# Designing a nanobody against Parachlamydia thiamine diphosphokinase

The target is thiamine diphosphokinase from Parachlamydia.

Target sequence: MSNAALIANGEIVDLAWTSMQLRRFSFLAAVDGGLNHCLNMQLVPDLLIGDLDSVLPEALQTYASVPICKFPVLKDDTDLALAVQILLQKGFESITVFGGTGNRLDHTLSNIYLMSRYPLHVKMQSKFESAFFLKENERLQTFSGQTISLIPFNGSVQQVSTKGLLWDLHQQTLDFSFLSQSNSCIGSSVEITFVQGSLLCCLQNPG

Starting nanobody, numbered sequentially along its chain: EVQLVESGGGLVQAGGSLRLSCVASGITGGLFAMAWYRQPPGNERDWVATILNSLTNYADSVKGRFTVSRDNAKNTLYLQMNSLEPEDTATYYCWDVLKMIWGQGTLVTVSS

The two are predicted to dock like this:
């Protein structure tokens, strides 16, 4: 099975760790200023996507031979969305975004909305956190003491039940006024079910 | 196997027009993301134009003179080149972004 990574212009807190992860993917695309991260990590992406206005001249020169999918500069958050669409159309089933958070809050929020449109395909990854939308019946690999947050998105999430959390939920409606933020896993797996809605999961990874 | 074959190149006087075609064979699902590149004699390939779904974009040097389009029924990508200049002399290549494949190129020579 082929998987793909996107490296975006957001924060990369650990270049060495991120570089190691990115080398495990069968396809890497850099989005806009994500190419600057590739330069800093000494990685060669398979494809450049976006308007490239935030790319440093040194990066453009170093990667001059890398194919580019350029398109009009009208909306910054559409570059990552187009990159996701390209990778899905190429046939990748799983897309992991590195550098999708940090720097600007508005870009981070827009990227989370993008993930919600592709809930079975796109996740955000950094050294310390994984973020993704859950399917309605999910089993996650965890470890004892791992922090997990369940956050309803675009409305309420109905009949949320968990098994394996310190504060398990029992057919609970989650909405803006009632979240399961900073819960704790008590073992090696957590089962999560719900009936309807968009449920964002954030898992914290040990440093 | 997907193959891209360009055609329509040739010798043209400055100020003239040419229309290049890139026919894709072995493609299912149409031409979602395609680009034109050109390689001037003795130089690297330069990006010319991109079409991504309904979005188009052009290099500054050709904007207003070149138009990219496609006909999905014929699996064909086009490049309409107007007001040609000697600096447009190059081998023109089509590129399929999804399949990461190039055509063999078609030579355009613009004489003064």
């Amino acid at each position: 099975m082929s998987n793909a990574a996107l490296i975006a212009n957001g924060e990369i807190v650990d270049l060495a760790w991120t570089s190691m992860q990115l080398r495990r993917f069968s396809f890497l695309a850099a989005v806009d200023g994500g190419l600057n991260h590739c330069l800093n990590m000494q990685l060669v992406p398979d494809l450049l996507i976006g308007d490239l206005d935030s790319v440093l001249p040194e990066a453009l020169q170093t990667y001059a031979s890398v194919p580019i999918c350029k398109f009009p500069v009208l909306k910054d958050d559409t570059d990552l969305a187009l990159a996701v669409q390209i990778l899905l159309q190429k046939g990748f089933e799983s897309i992991t975004v590195f550098g999708g958070t940090g720097n600007r809050l508005d870009h981070t929020l827009s990227n989370i909305y993008l993930m919600s449109r592709y809930p079975l395909h796109v996740k955000m990854q950094s050294k310390f956190e994984s973020a993704f939308f859950l399917k309605e019946n999910e089993r996650l690999q965890t470890f004892s003491g791992q922090t997990i947050s369940l956050i309803p998105f675009n409305g309420s999430v109905q009949q949320v039940s968990t098994k394996g959390l310190l504060w398990d939920l029992h057919q609970q409606t989650l909405d803006f006024s009632f979240l399961s933020q900073s819960n704790s896993c008590i073992g090696s797996s957590v089962e999560i079910t719900f009936v309807q809605g968009s449920l964002l999961c954030c898992l914290q990874n040990p440093g | 196997e997907v193959q891209l074959v360009e055609s329509g190149g040739g010798l043209v006087q400055a100020g003239g027009s040419l229309r290049l075609s890139c026919v894709a064979s072995g493609i299912t699902g149409g031409l979602f993301a395609m680009a034109w590149y050109r390689q001037p004699p003795g130089n690297e390939r330069d990006w010319v134009a991109t079409i991504l779904n309904s979005l188009t974009n052009y290099a500054d040097s050709v904007k207003g003179r070149f138009t990219v389009s496609r006909d999905n029924a014929k699996n064909t990508l086009y490049l309409q080149m107007n007001s040609l200049e000697p600096e447009d002399t190059a081998t023109y290549y089509c590129w399929d972004v999804l399949k990461m494949i190039w055509g063999q190129g078609t030579l355009v020579t613009v004489s003064s």

Every structure and outcome here comes from computation, and none has been measured in the laboratory.

## Trial 1

Problem. The starting binder is the first baseline. Its Leu55, in CDR2, grazes target Leu82, while its Leu98, in CDR3, lies against target Ile86, Gln89 and Lys90 and makes a backbone hydrogen bond to Lys90. With Leu55 to Arg and Leu98 to Tyr, is it predicted to hold on more tightly?

Solution. Seemingly not; its predicted grip loosens greatly, and the baseline stays. No reliable bound arrangement emerges. Either larger side chain might crowd the target's helix, but their effects cannot be separated.

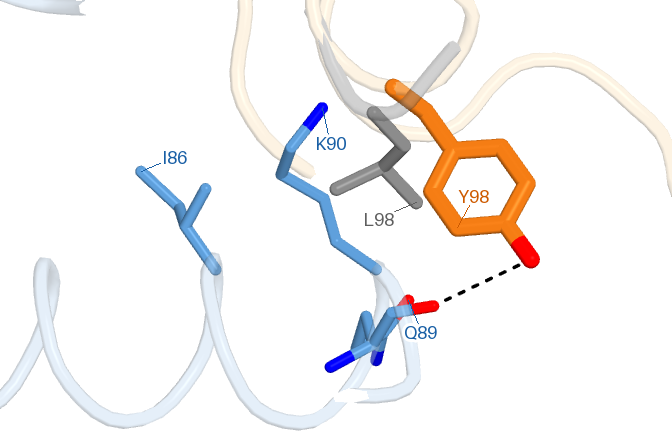
Binder Leu98 to Tyr, with the old side chain gray, the new one orange, and target Ile86, Gln89 and Lys90 blue. These views use one predicted model apiece and draw its polar contacts as dashes; the description keeps to bonds found in a majority of the models.

## Trial 2

Problem. Binder Phe32, in CDR1, rests on target Gln89, and binder Thr50, in CDR2, hydrogen-bonds to the backbone of target Lys70. Should we expect Phe32 to Asn with Thr50 to Tyr to keep, gain or lose binding?

Solution. A large loss is expected, so both mutations are dropped. The binder cannot be placed with confidence. Asparagine removes an aromatic surface, and tyrosine may be too long to fit beside the target's strand.

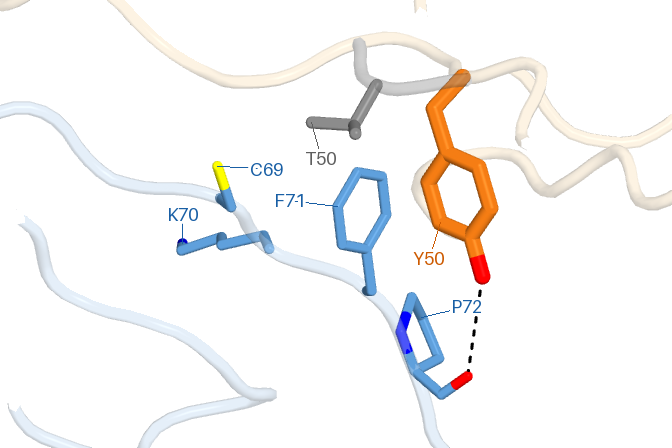
Binder Thr50 to Tyr beside target Cys69, Lys70, Phe71 and Pro72.

## Trial 3

Problem. Binder Phe32 leans on Gln89 in the target's helix. Does Phe32 to Tyr disrupt the modelled association?

Solution. No, modelled association is promoted, and this variant becomes the baseline. Tyr32 still meets target Gln89. Keeping the ring and adding a hydroxyl may suit this polar neighborhood, though the unchanged contact does not explain the gain.

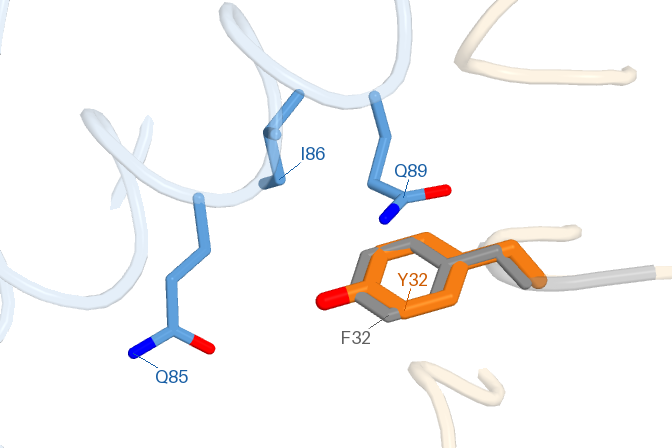
Binder Phe32 to Tyr beside target Gln85, Ile86 and Gln89.

## Trial 4

Problem. Binder Leu52, in CDR2, touches target Phe71 and Ile86, and binder Val97, in CDR3, touches target Cys69. Does Leu52 to Arg with Val97 to Ser enhance predicted affinity over the baseline?

Solution. No, predicted affinity is sharply diminished, and the baseline stands. There is no dependable complex to inspect. Both mutations bring polar groups to a hydrophobic patch, where shedding their water would probably be costly.

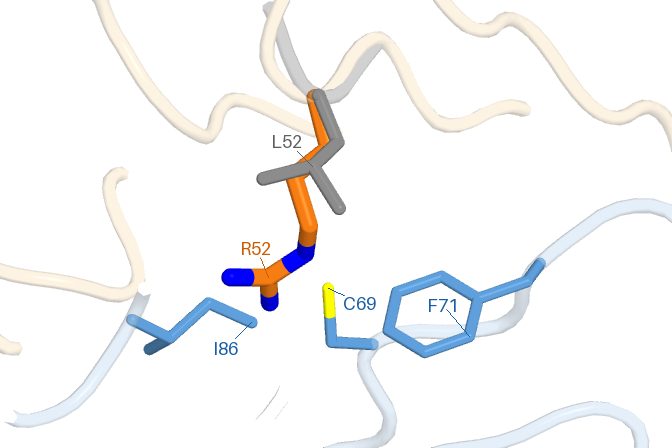
Binder Leu52 to Arg, overlaid on the earlier design's pose, with target Cys69, Phe71 and Ile86.

## Trial 5

Problem. Binder Asn57, in CDR2, contacts target Phe71 and Pro72 and hydrogen-bonds to the Phe71 backbone. Binder Met100, in CDR3, contacts target Phe27 and Pro67. Does Asn57 to Phe with Met100 to Glu compromise predicted binding?

Solution. No, predicted binding roughly matches the baseline, which is retained. Phe57 keeps both neighbors without the hydrogen bond, and Glu100 trades hydrophobic contacts for a salt bridge with target Lys90. Target Phe71 gains contact with binder Trp47 and loses it with binder Leu52. These gains and losses may cancel.

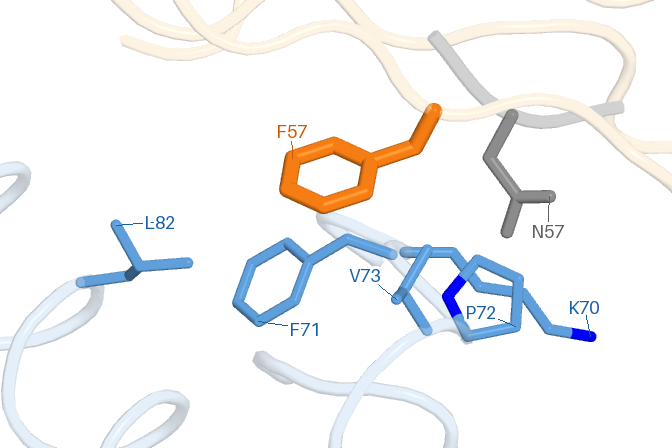
Binder Asn57 to Phe near target Phe71 and Pro72.

## Trial 6

Problem. Binder Leu52 sits against target Phe71 and Ile86, while binder Asn57 meets target Pro72 and Phe71, hydrogen-bonding to the latter's backbone. Is Leu52 to Ile with Asn57 to Met a predicted gain-of-affinity pair?

Solution. Yes, predicted affinity improves greatly, and both enter the baseline. Ile52 and Met57 keep the same partners, minus the hydrogen bond. Binder Trp47 gains contact with target Phe71, and binder Leu98 with target Ile86. Better hydrophobic coverage around Phe71 is a plausible reason, though this trial cannot divide the credit.

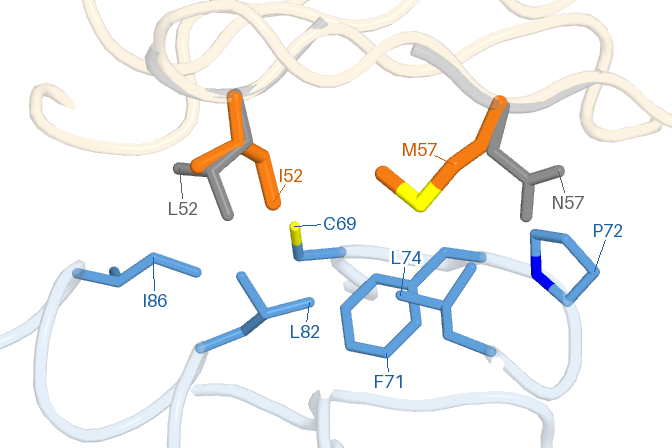
Binder Leu52 to Ile and Asn57 to Met, with the old binder overlaid on the new pose, near target Phe71, Pro72 and Ile86.

## Trial 7

Problem. Binder Thr50 hydrogen-bonds to the backbone of target Lys70, and binder Leu98 nestles against target Ile86, Gln89 and Lys90. Does Thr50 to Glu with Leu98 to Asp give a tighter predicted hold?

Solution. Seemingly not; the computed grip is far looser, and neither is kept. The binder's position becomes uncertain. Partly burying either carboxylate may cost more than the nearby target lysines can repay.

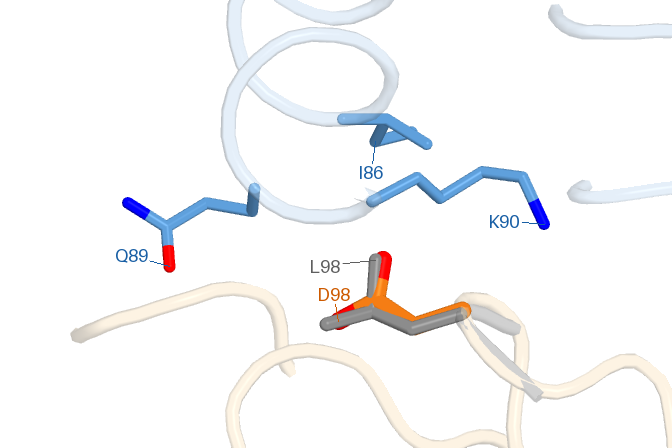
Binder Leu98 to Asp, overlaid on the earlier design's pose, with target Ile86, Gln89 and Lys90.

## Trial 8

Problem. Binder Tyr58, in CDR2, brushes target Pro72, and binder Leu98 contacts target Ile86, Gln89 and Lys90. Is Tyr58 to Phe with Leu98 to Thr expected to keep, gain or lose binding?

Solution. It is expected to lose a great deal, leaving the baseline unchanged. Phe58 has no consistent target contact. Thr98 retains Gln89, Lys90 and the backbone hydrogen bond but no longer reaches Ile86. That missing hydrophobic contact may matter, although the mutation at 58 could also contribute.

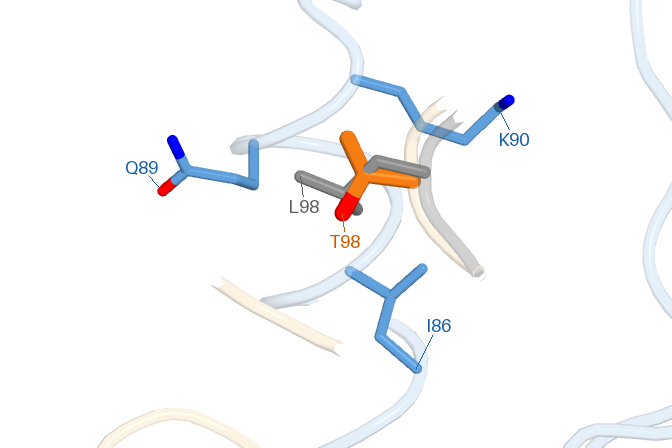
Binder Leu98 to Thr beside target Ile86, Gln89 and Lys90.

## Trial 9

Problem. Binder Met57 lies against target Phe71 and Pro72. Does Met57 to Leu disrupt the modelled association?

Solution. Yes, modelled association is severely disrupted, so Met57 stays. Leu57 touches the same residues, while binder Tyr32 loses a hydrogen bond it makes to target Gln85 in this baseline. The local contacts do not explain so large a loss; perhaps branched leucine fits less comfortably than flexible methionine.

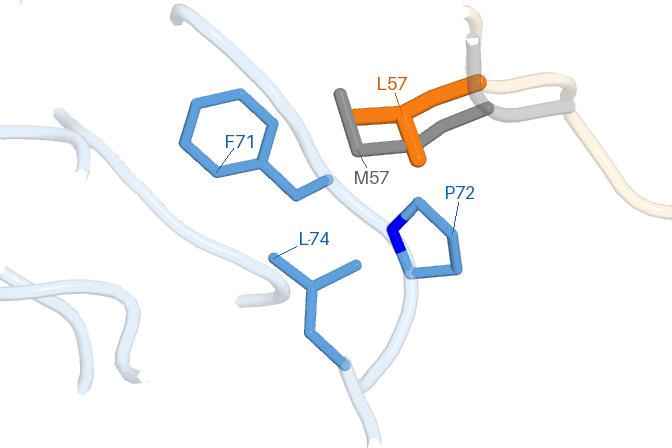
Binder Met57 to Leu beside target Phe71, Pro72 and Leu74.

## Trial 10

Problem. Binder Tyr32 hydrogen-bonds to target Gln85 and rests on Gln89, while binder Leu55 contacts target Leu82. Does Tyr32 to Lys with Leu55 to Val enhance computed affinity?

Solution. No, computed affinity is much diminished, and the baseline holds. No trustworthy placement is found. Losing the ring at 32 or shortening the side chain at 55 could weaken packing along the target's helix.

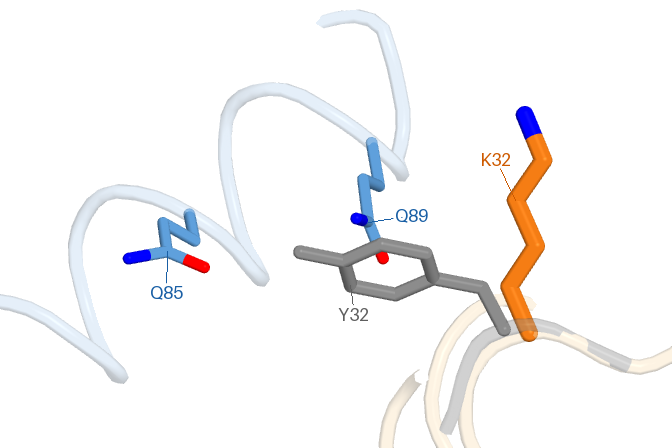
Binder Tyr32 to Lys beside target Gln85 and Gln89.

## Trial 11

Problem. Binder Tyr32 engages target Gln85 and Gln89, and binder Ile52 touches target Phe71 and Ile86. Does Tyr32 to Leu with Ile52 to Met compromise predicted binding?

Solution. Yes, it heavily compromises predicted binding, and both are discarded. The new contacts cannot be assigned reliably. Both replacements are hydrophobic, which suggests that shape also matters at one or both sites.

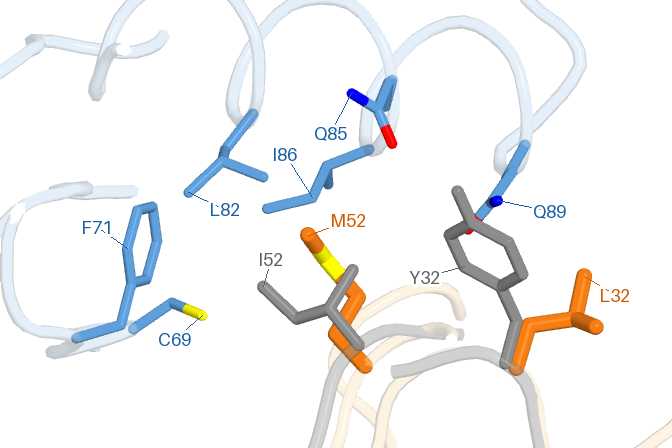
Binder Tyr32 to Leu and Ile52 to Met near target Phe71, Gln85, Ile86 and Gln89.

## Trial 12

Problem. Binder Ser54, in CDR2, has no lasting target contact, while binder Leu98 meets target Ile86, Gln89 and Lys90. Does Ser54 to Gly with Leu98 to Ile bring a predicted gain of affinity?

Solution. Yes, predicted affinity improves, and both join the baseline. Gly54 likewise lacks a regular partner, and Ile98 keeps all three neighbors and the backbone hydrogen bond to Lys90. The contacts leave the gain unexplained: glycine might relax the loop, or isoleucine might fit the helix better.

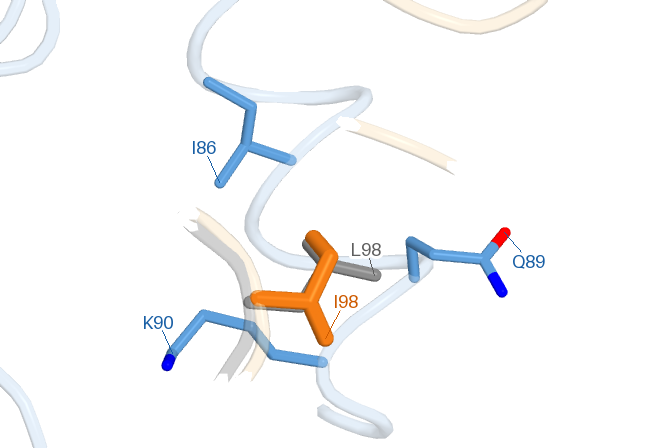
Binder Leu98 to Ile beside target Ile86, Gln89 and Lys90.

## Trial 13

Problem. In this baseline, binder Tyr32 rests on target Gln89 without the hydrogen bond to Gln85. Is the Tyr32 to Phe variant predicted to hold on more tightly?

Solution. Seemingly not; its predicted grip stays similar, and Tyr32 remains. Phe32 contacts both glutamines. The ring appears sufficient here, so the hydroxyl's advantage in trial 3 may depend on the surrounding sequence.

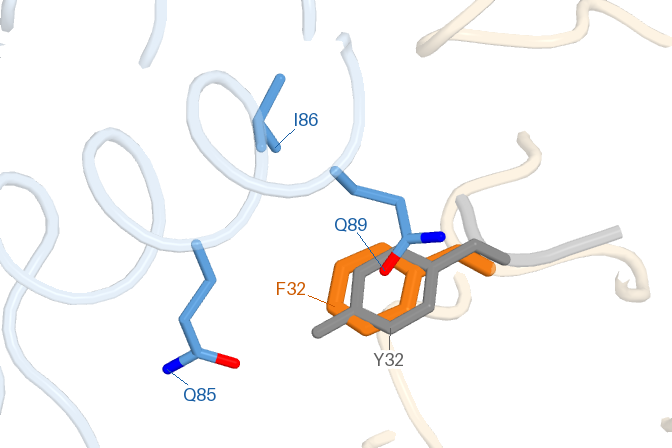
Binder Tyr32 to Phe beside target Gln85, Ile86 and Gln89.

## Trial 14

Problem. Binder Thr50 hydrogen-bonds to the backbone of target Lys70 and touches Phe71. Would you expect Thr50 to Met to keep, gain or lose binding?

Solution. A steep loss is predicted, so Thr50 stays. Met50 exchanges both interactions for contact with target Cys69. Binder Trp47 also loses target Phe71 and Pro72, and binder Met57 loses target Lys75. Methionine lacks the hydroxyl for the hydrogen bond, and its length probably unsettles neighboring packing.

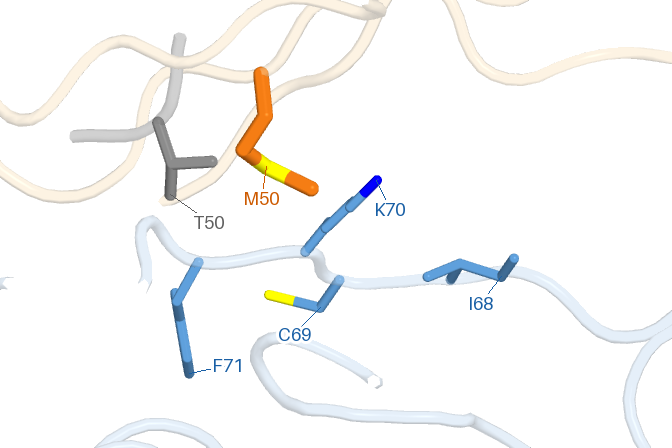
Binder Thr50 to Met beside target Ile68, Cys69, Lys70 and Phe71.

## Trial 15

Problem. Binder Tyr32 lies against target Gln89. Does Tyr32 to Trp disrupt the computed association?

Solution. Yes, computed association weakens, and the baseline is kept. Trp32 reaches target Gln85, Ile86 and Gln89, but binder Trp47, Thr50 and Ile52 lose their packing against target Pro72, Phe71 and Ile86, respectively. The larger ring may gain local contact by displacing the rest of the interface.

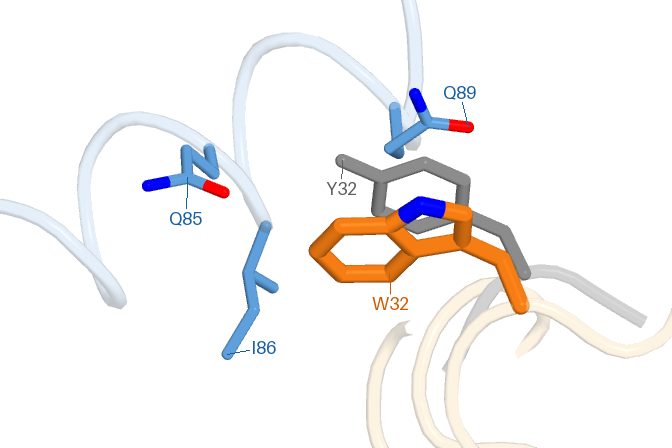
Binder Tyr32 to Trp beside target Gln85, Ile86 and Gln89.

## Trial 16

Problem. Binder Tyr58 only skims target Pro72. Does the Tyr58 to Leu variant show enhanced predicted affinity?

Solution. No, predicted affinity is diminished, and Tyr58 stays. Leu58 skims Pro72 too, but binder Thr50, Ile52 and Met57 lose contact with target Phe71, Ile86 and Lys75, respectively. Tyrosine may help indirectly by supporting the shape of CDR2.

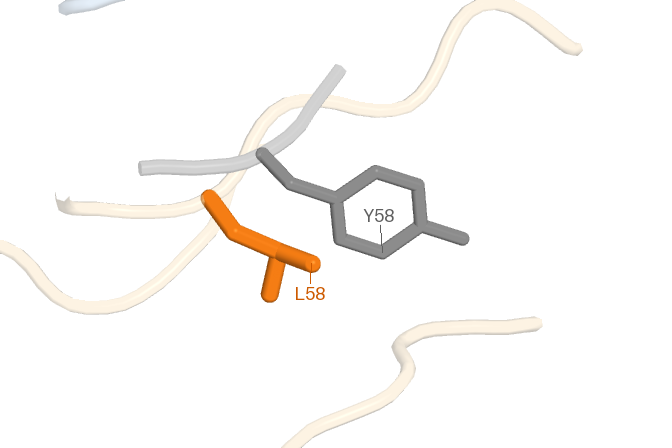
Binder Tyr58 to Leu, with no target residue close enough to be drawn.

## Trial 17

Problem. Binder Tyr32 contacts target Gln89, and binder Leu55 grazes target Asp76 and Leu82. Does Tyr32 to Phe with Leu55 to Phe compromise modelled binding?

Solution. Yes, modelled binding suffers greatly, and the baseline stands. Phe32 meets target Gln85, Ile86 and Gln89, while Phe55 finds no stable partner. Binder Trp47 and Thr50 lose target Phe71, and Trp47 also loses Pro72. Since Tyr32 to Phe alone changes little in trial 13, Phe55 is the likelier cause, perhaps by distorting CDR2.

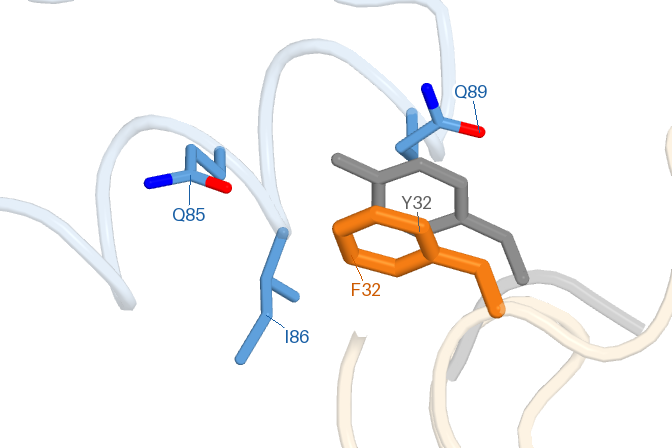
Binder Tyr32 to Phe near target Gln85, Ile86 and Gln89.

## What this target wants from a binder

The best design comes from trial 12 and is predicted to bind far better than the start. It carries Phe32 to Tyr, Leu52 to Ile, Ser54 to Gly, Asn57 to Met and Leu98 to Ile.

Final sequence: EVQLVESGGGLVQAGGSLRLSCVASGITGGLYAMAWYRQPPGNERDWVATIINGLTMYADSVKGRFTVSRDNAKNTLYLQMNSLEPEDTATYYCWDVIKMIWGQGTLVTVSS

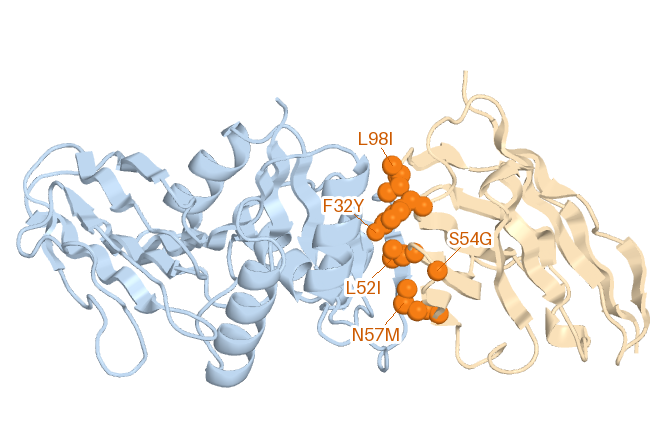
The final complex, with the target pale blue, the binder pale orange and side chains that differ from the start as orange spheres.

The predictions favor hydrogen bonds to the target's strand, surrounded by hydrophobic packing. Binder Tyr37 bonds to the backbone of target Ile68, and binder Trp47 and Thr50 to that of Lys70. Position 50 appears to need a small hydroxyl-bearing side chain. Around target Phe71, the favored binder pair is branched Ile52 and flexible Met57, with Tyr58 kept as probable support.

Along the target's helix, the predictions favor tyrosine or phenylalanine at binder position 32, facing Gln89, and aliphatic residues such as binder Val97 and Ile98, facing Ile86. Binder Trp95, never varied, covers target Leu47 and Pro67 through Cys69. Binder Met100 meets target Phe27 and Pro67, though glutamate is tolerated there alongside Phe57.

Single mutations in the binder argue against Trp32, Met50, Leu57 and Leu58. Paired mutations argue, less directly, against bulk at 55, nonaromatic residues at 32, and polar or charged residues at 52, 97 and 98. Overall, the predictions favor side chains that fit their own site while leaving neighboring contacts intact.